Engineer: A phenylalanine sits on a loop of our target, a DUF1905 domain-containing protein from Chitinophaga. How does our 65-residue minibinder meet it?

The target sequence is: MQTPLCNKKYQLQKFPGKGGWTYAHIPEASNGKRKISVFTKVSGTIDDYAITNATLMSMGERRYFIPVNAAIRKQIGKEAGDWVKIVLHIQEAGAPVAADEFTTCLKDEPAAWEHYKTFSKTEQQAWIRWVNEPAEEKTRVERIADAVTKIAKGKKFS

The starting binder is: SEYRARLEQIIRVLKTILGPRERLARAIAEERPVEMRDGFMRQFRREMRPLVDFLAEKKEELRNA

Predicted starting complex, target first:
């Protein structure tokens, strides 16, 4: 069972200003063990309303919010000031962007791409796992660079 | 040298990653309420700062290599 990003009640707030957006502040997105970025996708529920494939709103300062638009509020019968139960899970955080970036780098080096295309799916997955293993972006970049260089020479992962 | 070649490869990777990330961030920001777009882009730039600095560092190393 996957541990949720958050699973508790939040008070709906309204942004000051012309737009007047209704939202909930999700502190767990900023101070949890799992890294959240502006690209992270989430899914879950707001009361009994299902959400999927959503990106959290950010106003900077590493603060993240989930919008609760009028359609959602109408269905759950709530408005700003009310409390709602919010359960969110991180959808495969970071992986889709990371996989696309490695592939793009391989394609930018034709010799690497031509070899990589001939590799088995098992071999390709081994490279993908290795380049995406580091938590630090600089290390990931170094691994992608090393992988592209080796693959351009026809080298396998092992 | 292999040292130079590795620096050049790292620089190519950084350029290949950073451009599309910025374009995606701007596309996401345009879907946000207008009053939240600047904050979103500030958070994006804060998140990219280490890689932007890394790119500058590697370019300087290459010039001195």
């Amino acid at each position: 069972m996957q541990t949720p990003l958050c699973n508790k009640k939040y008070q709906l707030q309204k942004f000051p200003g012309k737009g007047g957006w209704t939202y909930a502040h999700i502190p767990e997105a900023s101070n949890g063990k799992r890294k959240i970025s502006v690209f992270t996708k989430v899914s879950g529920t707001i009361d009994d309303y299902a959400i999927t494939n959503a990106t959290l709103m950010s106003m900077g300062e590493r603060r993240y919010f989930i919008p609760v638009n009028a359609a959602i509020r109408k269905q759950i019968g709530k408005e700003a000031g009310d409390w709602v139960k919010i359960v969110l899970h991180i959808q495969e955080a970071g992986a889709p962007v990371a996989a696309d970036e490695f592939t793009t780098c391989l394609k930018d080096e034709p010799a690497a791409w031509e070899h990589y295309k001939t590799f088995s799916k098992t071999e390709q997955q081994a490279w993908i796992r290795w380049v995406n293993e580091p938590a630090e972006e600089k290390t990931r970049v170094e691994r992608i660079a090393d992988a592209v260089t080796k693959i351009a020479k026809g080298k396998k992962f092992s | 040298s292999e040292y130079r070649a590795r620096l050049e490869q790292i620089i190519r990777v950084l350029k290949t990653i950073l451009g599309p990330r910025e374009r995606l961030a701007r596309a996401i920001a345009e879907e946000r309420p207008v009053e939240m777009r600047d904050g979103f882009m500030r958070q994006f730039r804060r998140e990219m700062r280490p890689l932007v600095d890394f790119l500058a560092e590697k370019k300087e190393e290459l010039r001195n290599a």

Analyst: That is target F39, touched by binder R21, L24, A25, I28 and F44. The binder's first helix also lies along target helices bearing C105 and A145, while its connecting loop and second helix reach target W21 and M57. Every structure and binding effect here comes from computation rather than measurement.

Engineer: Is P20R/M36D/G39K likely to make the binder stickier?

Analyst: Yes, likely stickier, so it becomes the best design so far. In the first helix, R20 adds a salt bridge to target D100 and contact with T104. In the second, D36 keeps only target M57 of methionine's four partners, and position 39 loses its backbone hydrogen bond to target G60. The new charge pair may outweigh those losses, but no replacement is isolated.

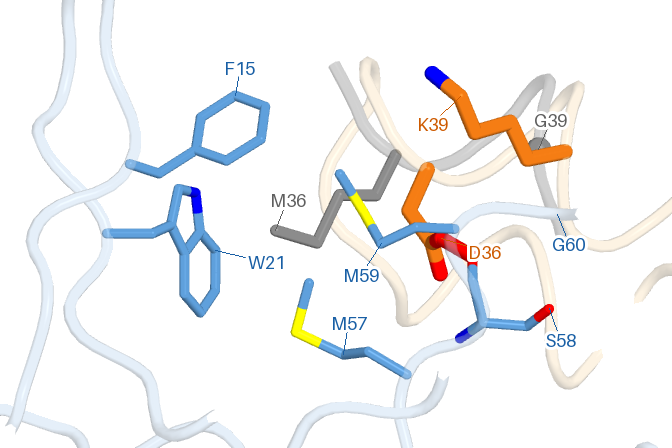
M36D and G39K near target F15, W21 and M57 to G60, with old side chains gray, new ones orange and target residues blue. These views use one predicted model apiece and draw its polar contacts as dashes; the text counts only contacts that most of the models share.

Engineer: Is R21Q/I28V/P33S a stronger binder than that?

Analyst: No, it is predicted to be weaker. Neutral Q21 trades salt bridges with target E101 and E137 for a hydrogen bond to E101. Positions 21 and 28 both leave target F39, loop position 33 leaves target W21, and the binder shifts. Uncovering those rings may contribute.

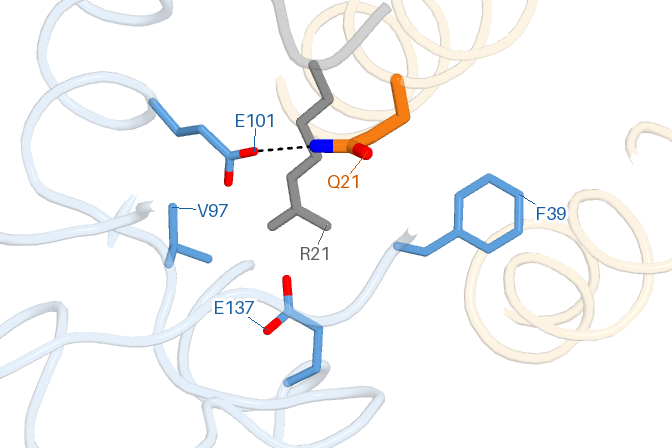
R21Q with target F39, E101 and E137.

Engineer: Would R21N/P33R/F44Y make the binder better?

Analyst: Probably not; it looks unchanged. N21 loses both salt bridges but still touches target F39, as does Y44, while R33 leaves target W21. Those bridges appear dispensable in this combination.

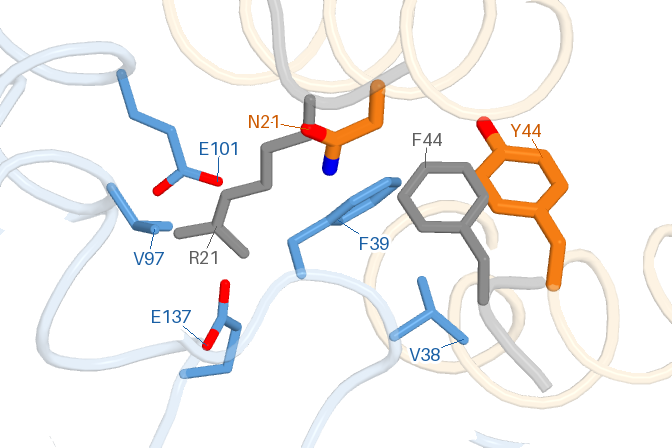
R21N and F44Y with target V38, F39, E101 and E137.

Engineer: Should K39M/E47D/K58M keep, gain or lose binding?

Analyst: It is likely to keep it. Along the second helix, M39 settles against target M59, the shorter D47 loses a hydrogen bond to target V38's backbone, and M58 has no steady partner. These changes may be minor or may cancel.

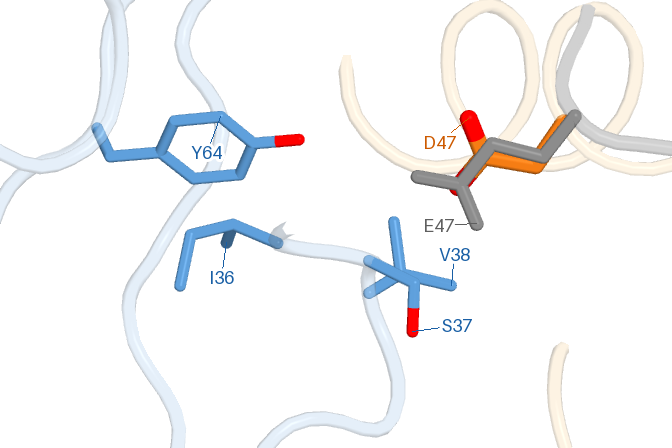
E47D with target S37, V38 and Y64.

Engineer: Is V13Y/R21F/K39I likely to add stickiness?

Analyst: No, it is likely far less sticky, with no reliable placement on the target. Binder V13 ordinarily nestles among target C105, I144 and A145, where tyrosine may be too bulky. F21 also removes a charge, so the cause is uncertain.

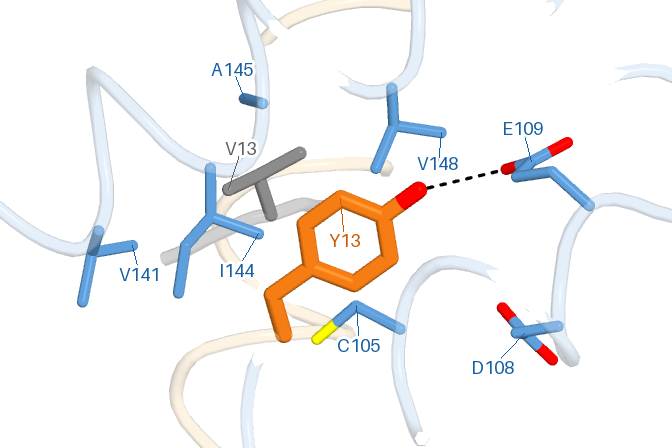
V13Y with target C105, I144 and A145.

Engineer: Is E35R/K58R stronger than the best design so far?

Analyst: No, the prediction is about equivalent. Position 35 rests on target F15 with either charge, and 58 goes from grazing target E142 to no steady contact. Neither forms a salt bridge, which may explain the indifference.

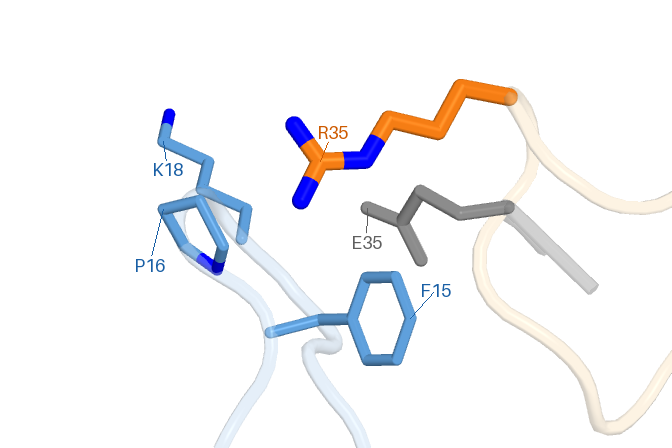
E35R beside target F15.

Engineer: Would I17T/F40M/Q43K improve it?

Analyst: Probably not; it looks much the same. The smaller T17 hardly reaches target E101, and positions 40 and 43 leave target V38. The binder shifts and its V13 picks up target V141, perhaps compensating.

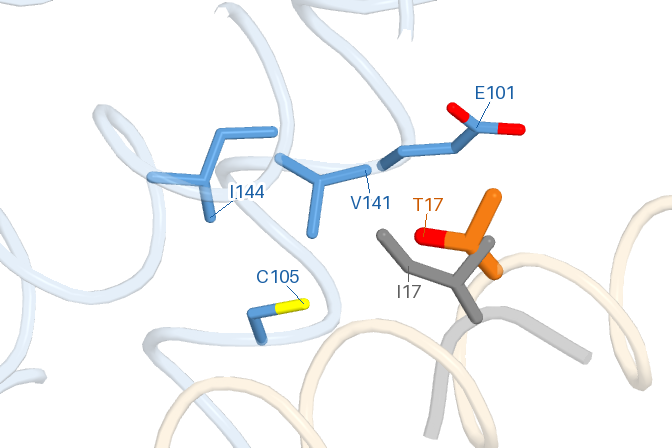
I17T with target E101, C105 and V141.

Engineer: What is expected of I10M/R32N?

Analyst: It is likely to keep its binding. M10 moves from target A145 to E142. In the loop, N32 exchanges target M57 and a backbone hydrogen bond to L56 for contact with M59. Both positions find other partners, possibly an even trade.

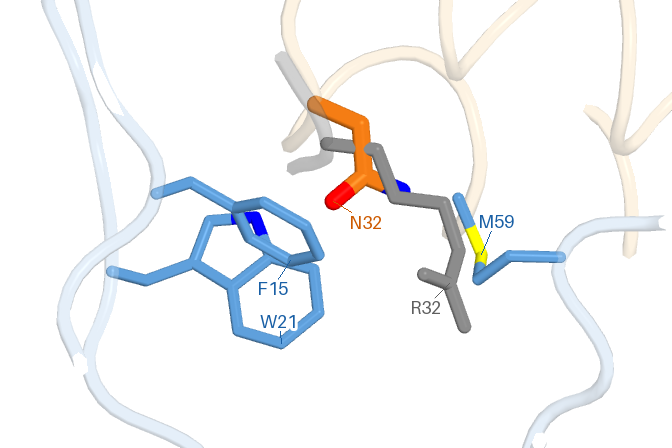
R32N with target F15, W21 and M59.

Engineer: Might Q9N/D36L/E47V be stickier?

Analyst: No, likely unchanged. The shorter N9 keeps its hydrogen bond to target T149 but loses E109, A145 and V148. V47 lets go of target S37 and V38. Hydrophobic L36 reaches target F15 and W21, which may offset the losses.

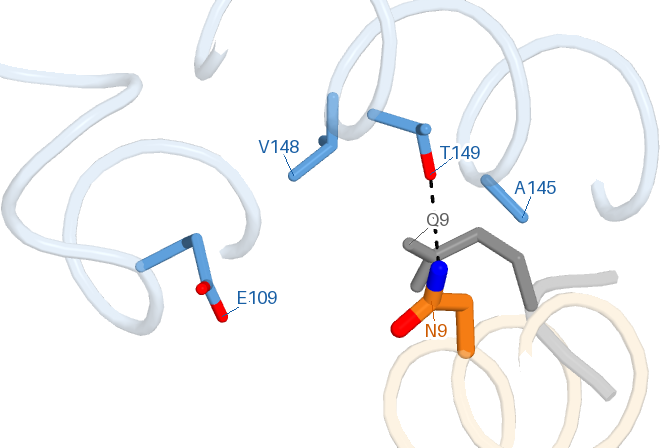
Q9N with target E109, A145, V148 and T149.

Engineer: Does V13F/T16K bind more strongly?

Analyst: No, it is modelled as weaker, although K16 turns a hydrogen bond with target D108 into a salt bridge. F13 trades target I144 for V148, and binder Q9, I10 and R20 each lose a contact. I suspect the ring disturbs the first helix's fit, though lysine could share responsibility.

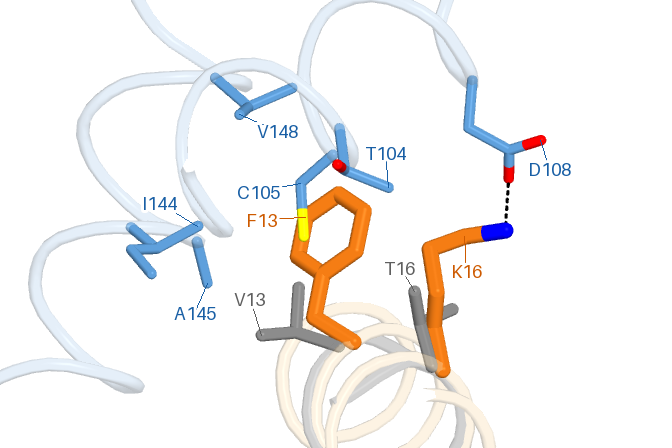
V13F and T16K with target C105, D108, I144 and V148.

Engineer: Would Q43A/E47A make a better binder?

Analyst: Probably, yes, and it becomes the best design so far. Both second-helix positions leave target V38; as the binder shifts, A43 meets target M57 and A47 skims S58. Trimming long polar side chains may let this helix settle more comfortably. The contacts alone don't explain the gain, since binder R20 also loses its salt bridge.

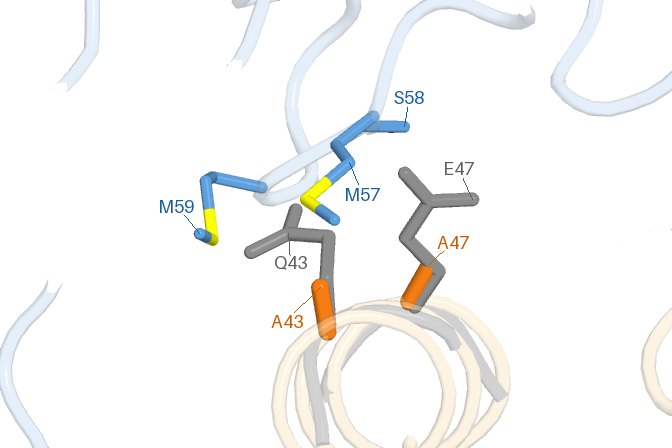
Q43A and E47A with target M57, S58 and M59.

Engineer: From there, should R12W/D36W/K39L keep, gain or lose binding?

Analyst: It is likely to lose a great deal. W36 spreads across target F15, W21, Y23, M57 and M59, and L39 touches M59. But W12 forfeits a salt bridge to target E109, and binder Q9 and I10 lose contacts as the complex shifts. Extra hydrophobic contact apparently cannot make up for an unsettled first helix.

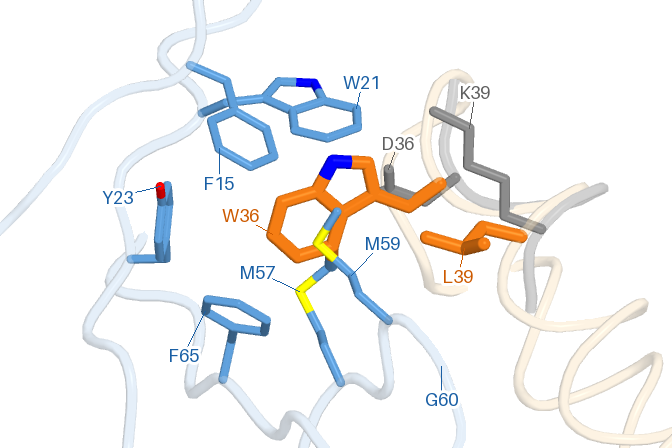
D36W and K39L with target F15, W21, Y23, M57 and M59.

Engineer: Is L14D/R21Q/L24I likely to stick more tightly?

Analyst: No, likely far less tightly. D14 puts a charge where leucine covered hydrophobic target V141, and scarcely touches it. Q21 again exchanges its salt bridges for a hydrogen bond, and both it and I24 leave target F39. Stripping two nonpolar patches plausibly contributes.

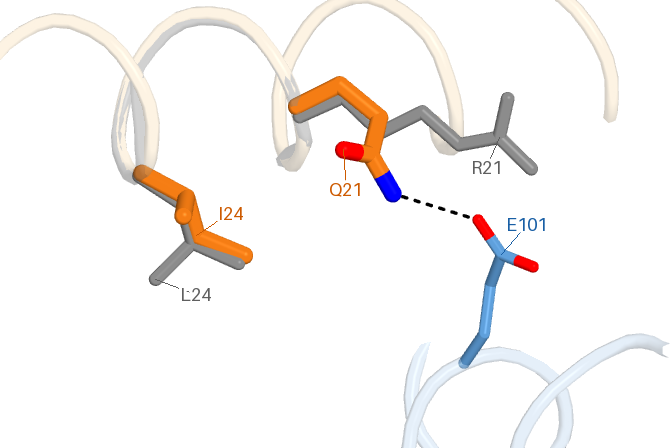
R21Q and L24I with target E101.

Engineer: Is L14Y/R21V stronger than the best design so far?

Analyst: No, it is predicted to be far weaker, and it sits differently on the target. Y14 still touches target V141, but V21 abandons target F39, E101 and E137 for V38. Either the added bulk or the lost reach and charge could displace the helix.

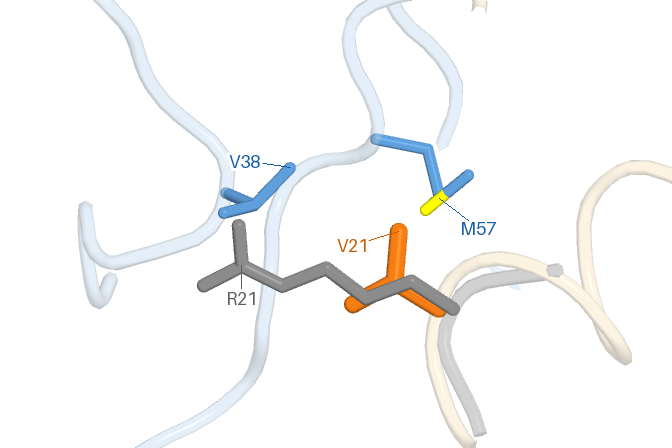
R21V with target V38 and M57.

Engineer: Would V13W/L24V help?

Analyst: Probably not; it looks far worse, and no dependable bound arrangement emerges. Tryptophan may overfill the space by target C105, I144 and A145, consistent with both earlier aromatics there. Shortening binder L24, which covers target F39, could also matter.

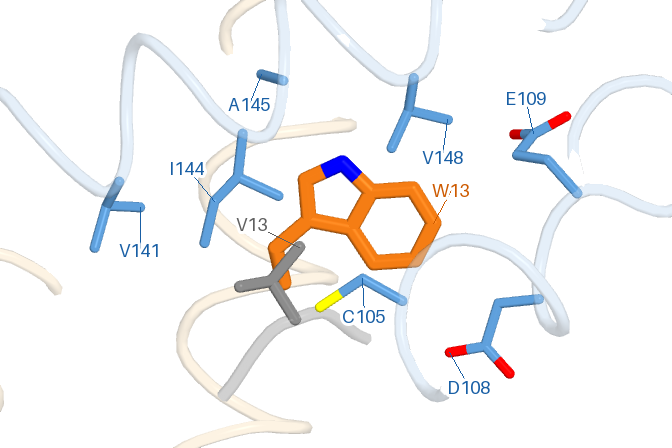
V13W with target C105, I144 and A145.

Engineer: What is the outlook for R32Y/F40W/L51A?

Analyst: It is likely to lose binding. Y32 gains target M57 and P67, and W40 adds target V38. However, the small A51 hardly reaches target E137, and binder F54 leaves target E142 as the binder shifts. Loosening that end of the second helix may cost more than the rings gain.

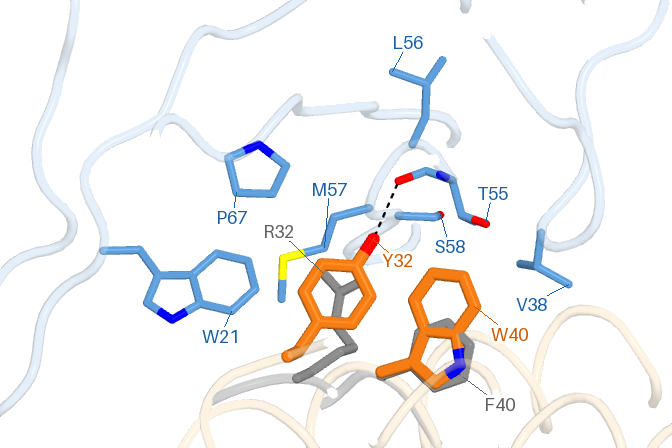
R32Y and F40W with target V38, M57 and P67.

Engineer: Could R21Q/F40E/R42I make it stickier?

Analyst: No, likely far less sticky, and its position on the target is unresolved. Q21 removes the charge facing target E101 and E137, while E40 puts an acid where a ring lay on target M57. Either could hurt; binder R42 had no steady contact to lose.

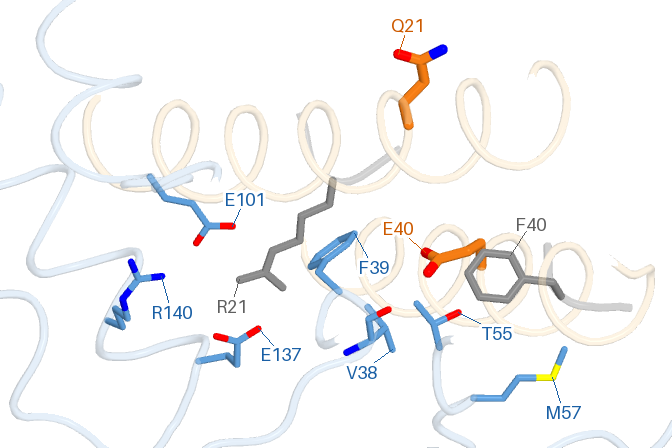
R21Q and F40E with target F39, M57, E101 and E137.

Engineer: Is I17A/R21H/K39W a stronger binder?

Analyst: No, it is computed to be far weaker. A17 nearly loses target E101, and H21 touches target V38 and F39 without salt bridges. W39 gains target F15 and W21, but the binder shifts and its T16 loses the hydrogen bond to target D108. Weakening neighboring first-helix contacts together may be the cost.

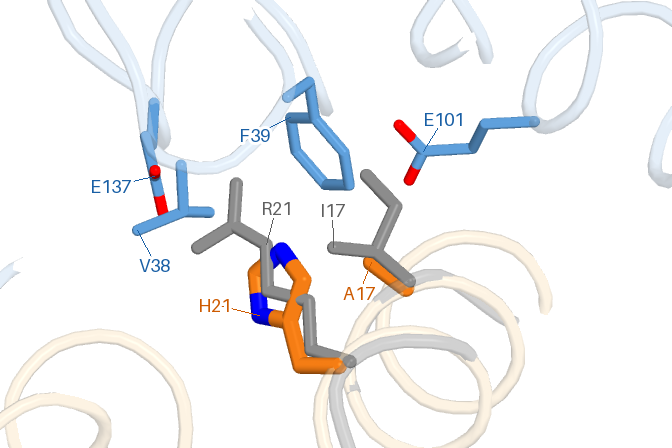
R21H and I17A with target V38, F39, E101 and E137.

Engineer: Which design comes out best overall?

Analyst: The one carrying P20R/M36D/G39K and Q43A/E47A, predicted to bind better than the start with a confidently modelled interface.

Its sequence is: SEYRARLEQIIRVLKTILGRRERLARAIAEERPVEDRDKFMRAFRRAMRPLVDFLAEKKEELRNA

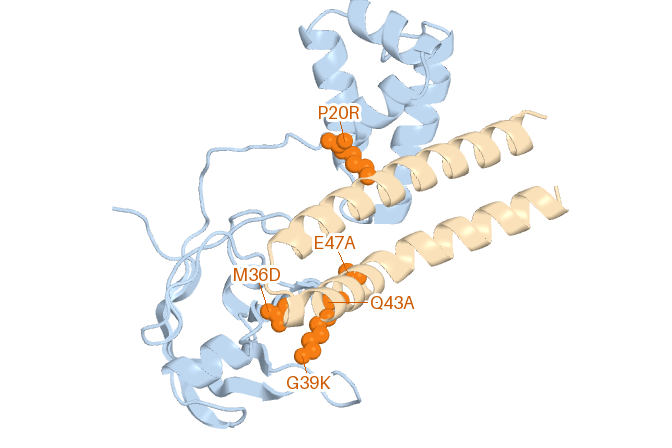
The final complex, with the target pale blue, the binder pale orange and side chains that differ from the start as orange spheres.

Engineer: So what does this target want from a binder?

Analyst: The predictions favor a close-fitting first helix, though replacements came in groups, so individual preferences are inferences. They favor compact V13 against target C105, I144 and A145, hydrophobic L14 on target V141, and L24 and I28 on target F39. Around these, binder R6, R12 and R21 pair with target D146, E109 and E101/E137, while binder Q9 and T16 supply hydrogen bonds. Arginine is the safest choice at 21, although one asparagine variant holds level.

On the second helix, they favor small side chains at 43 and 47, F40 against target M57, and substantial hydrophobic residues at 51 and 54 against target E137 to E142. They argue against aromatics at binder 13, acids on the hydrophobic contacts at 14 and 40, and adding large rings near target W21 and M57 at the expense of existing contacts.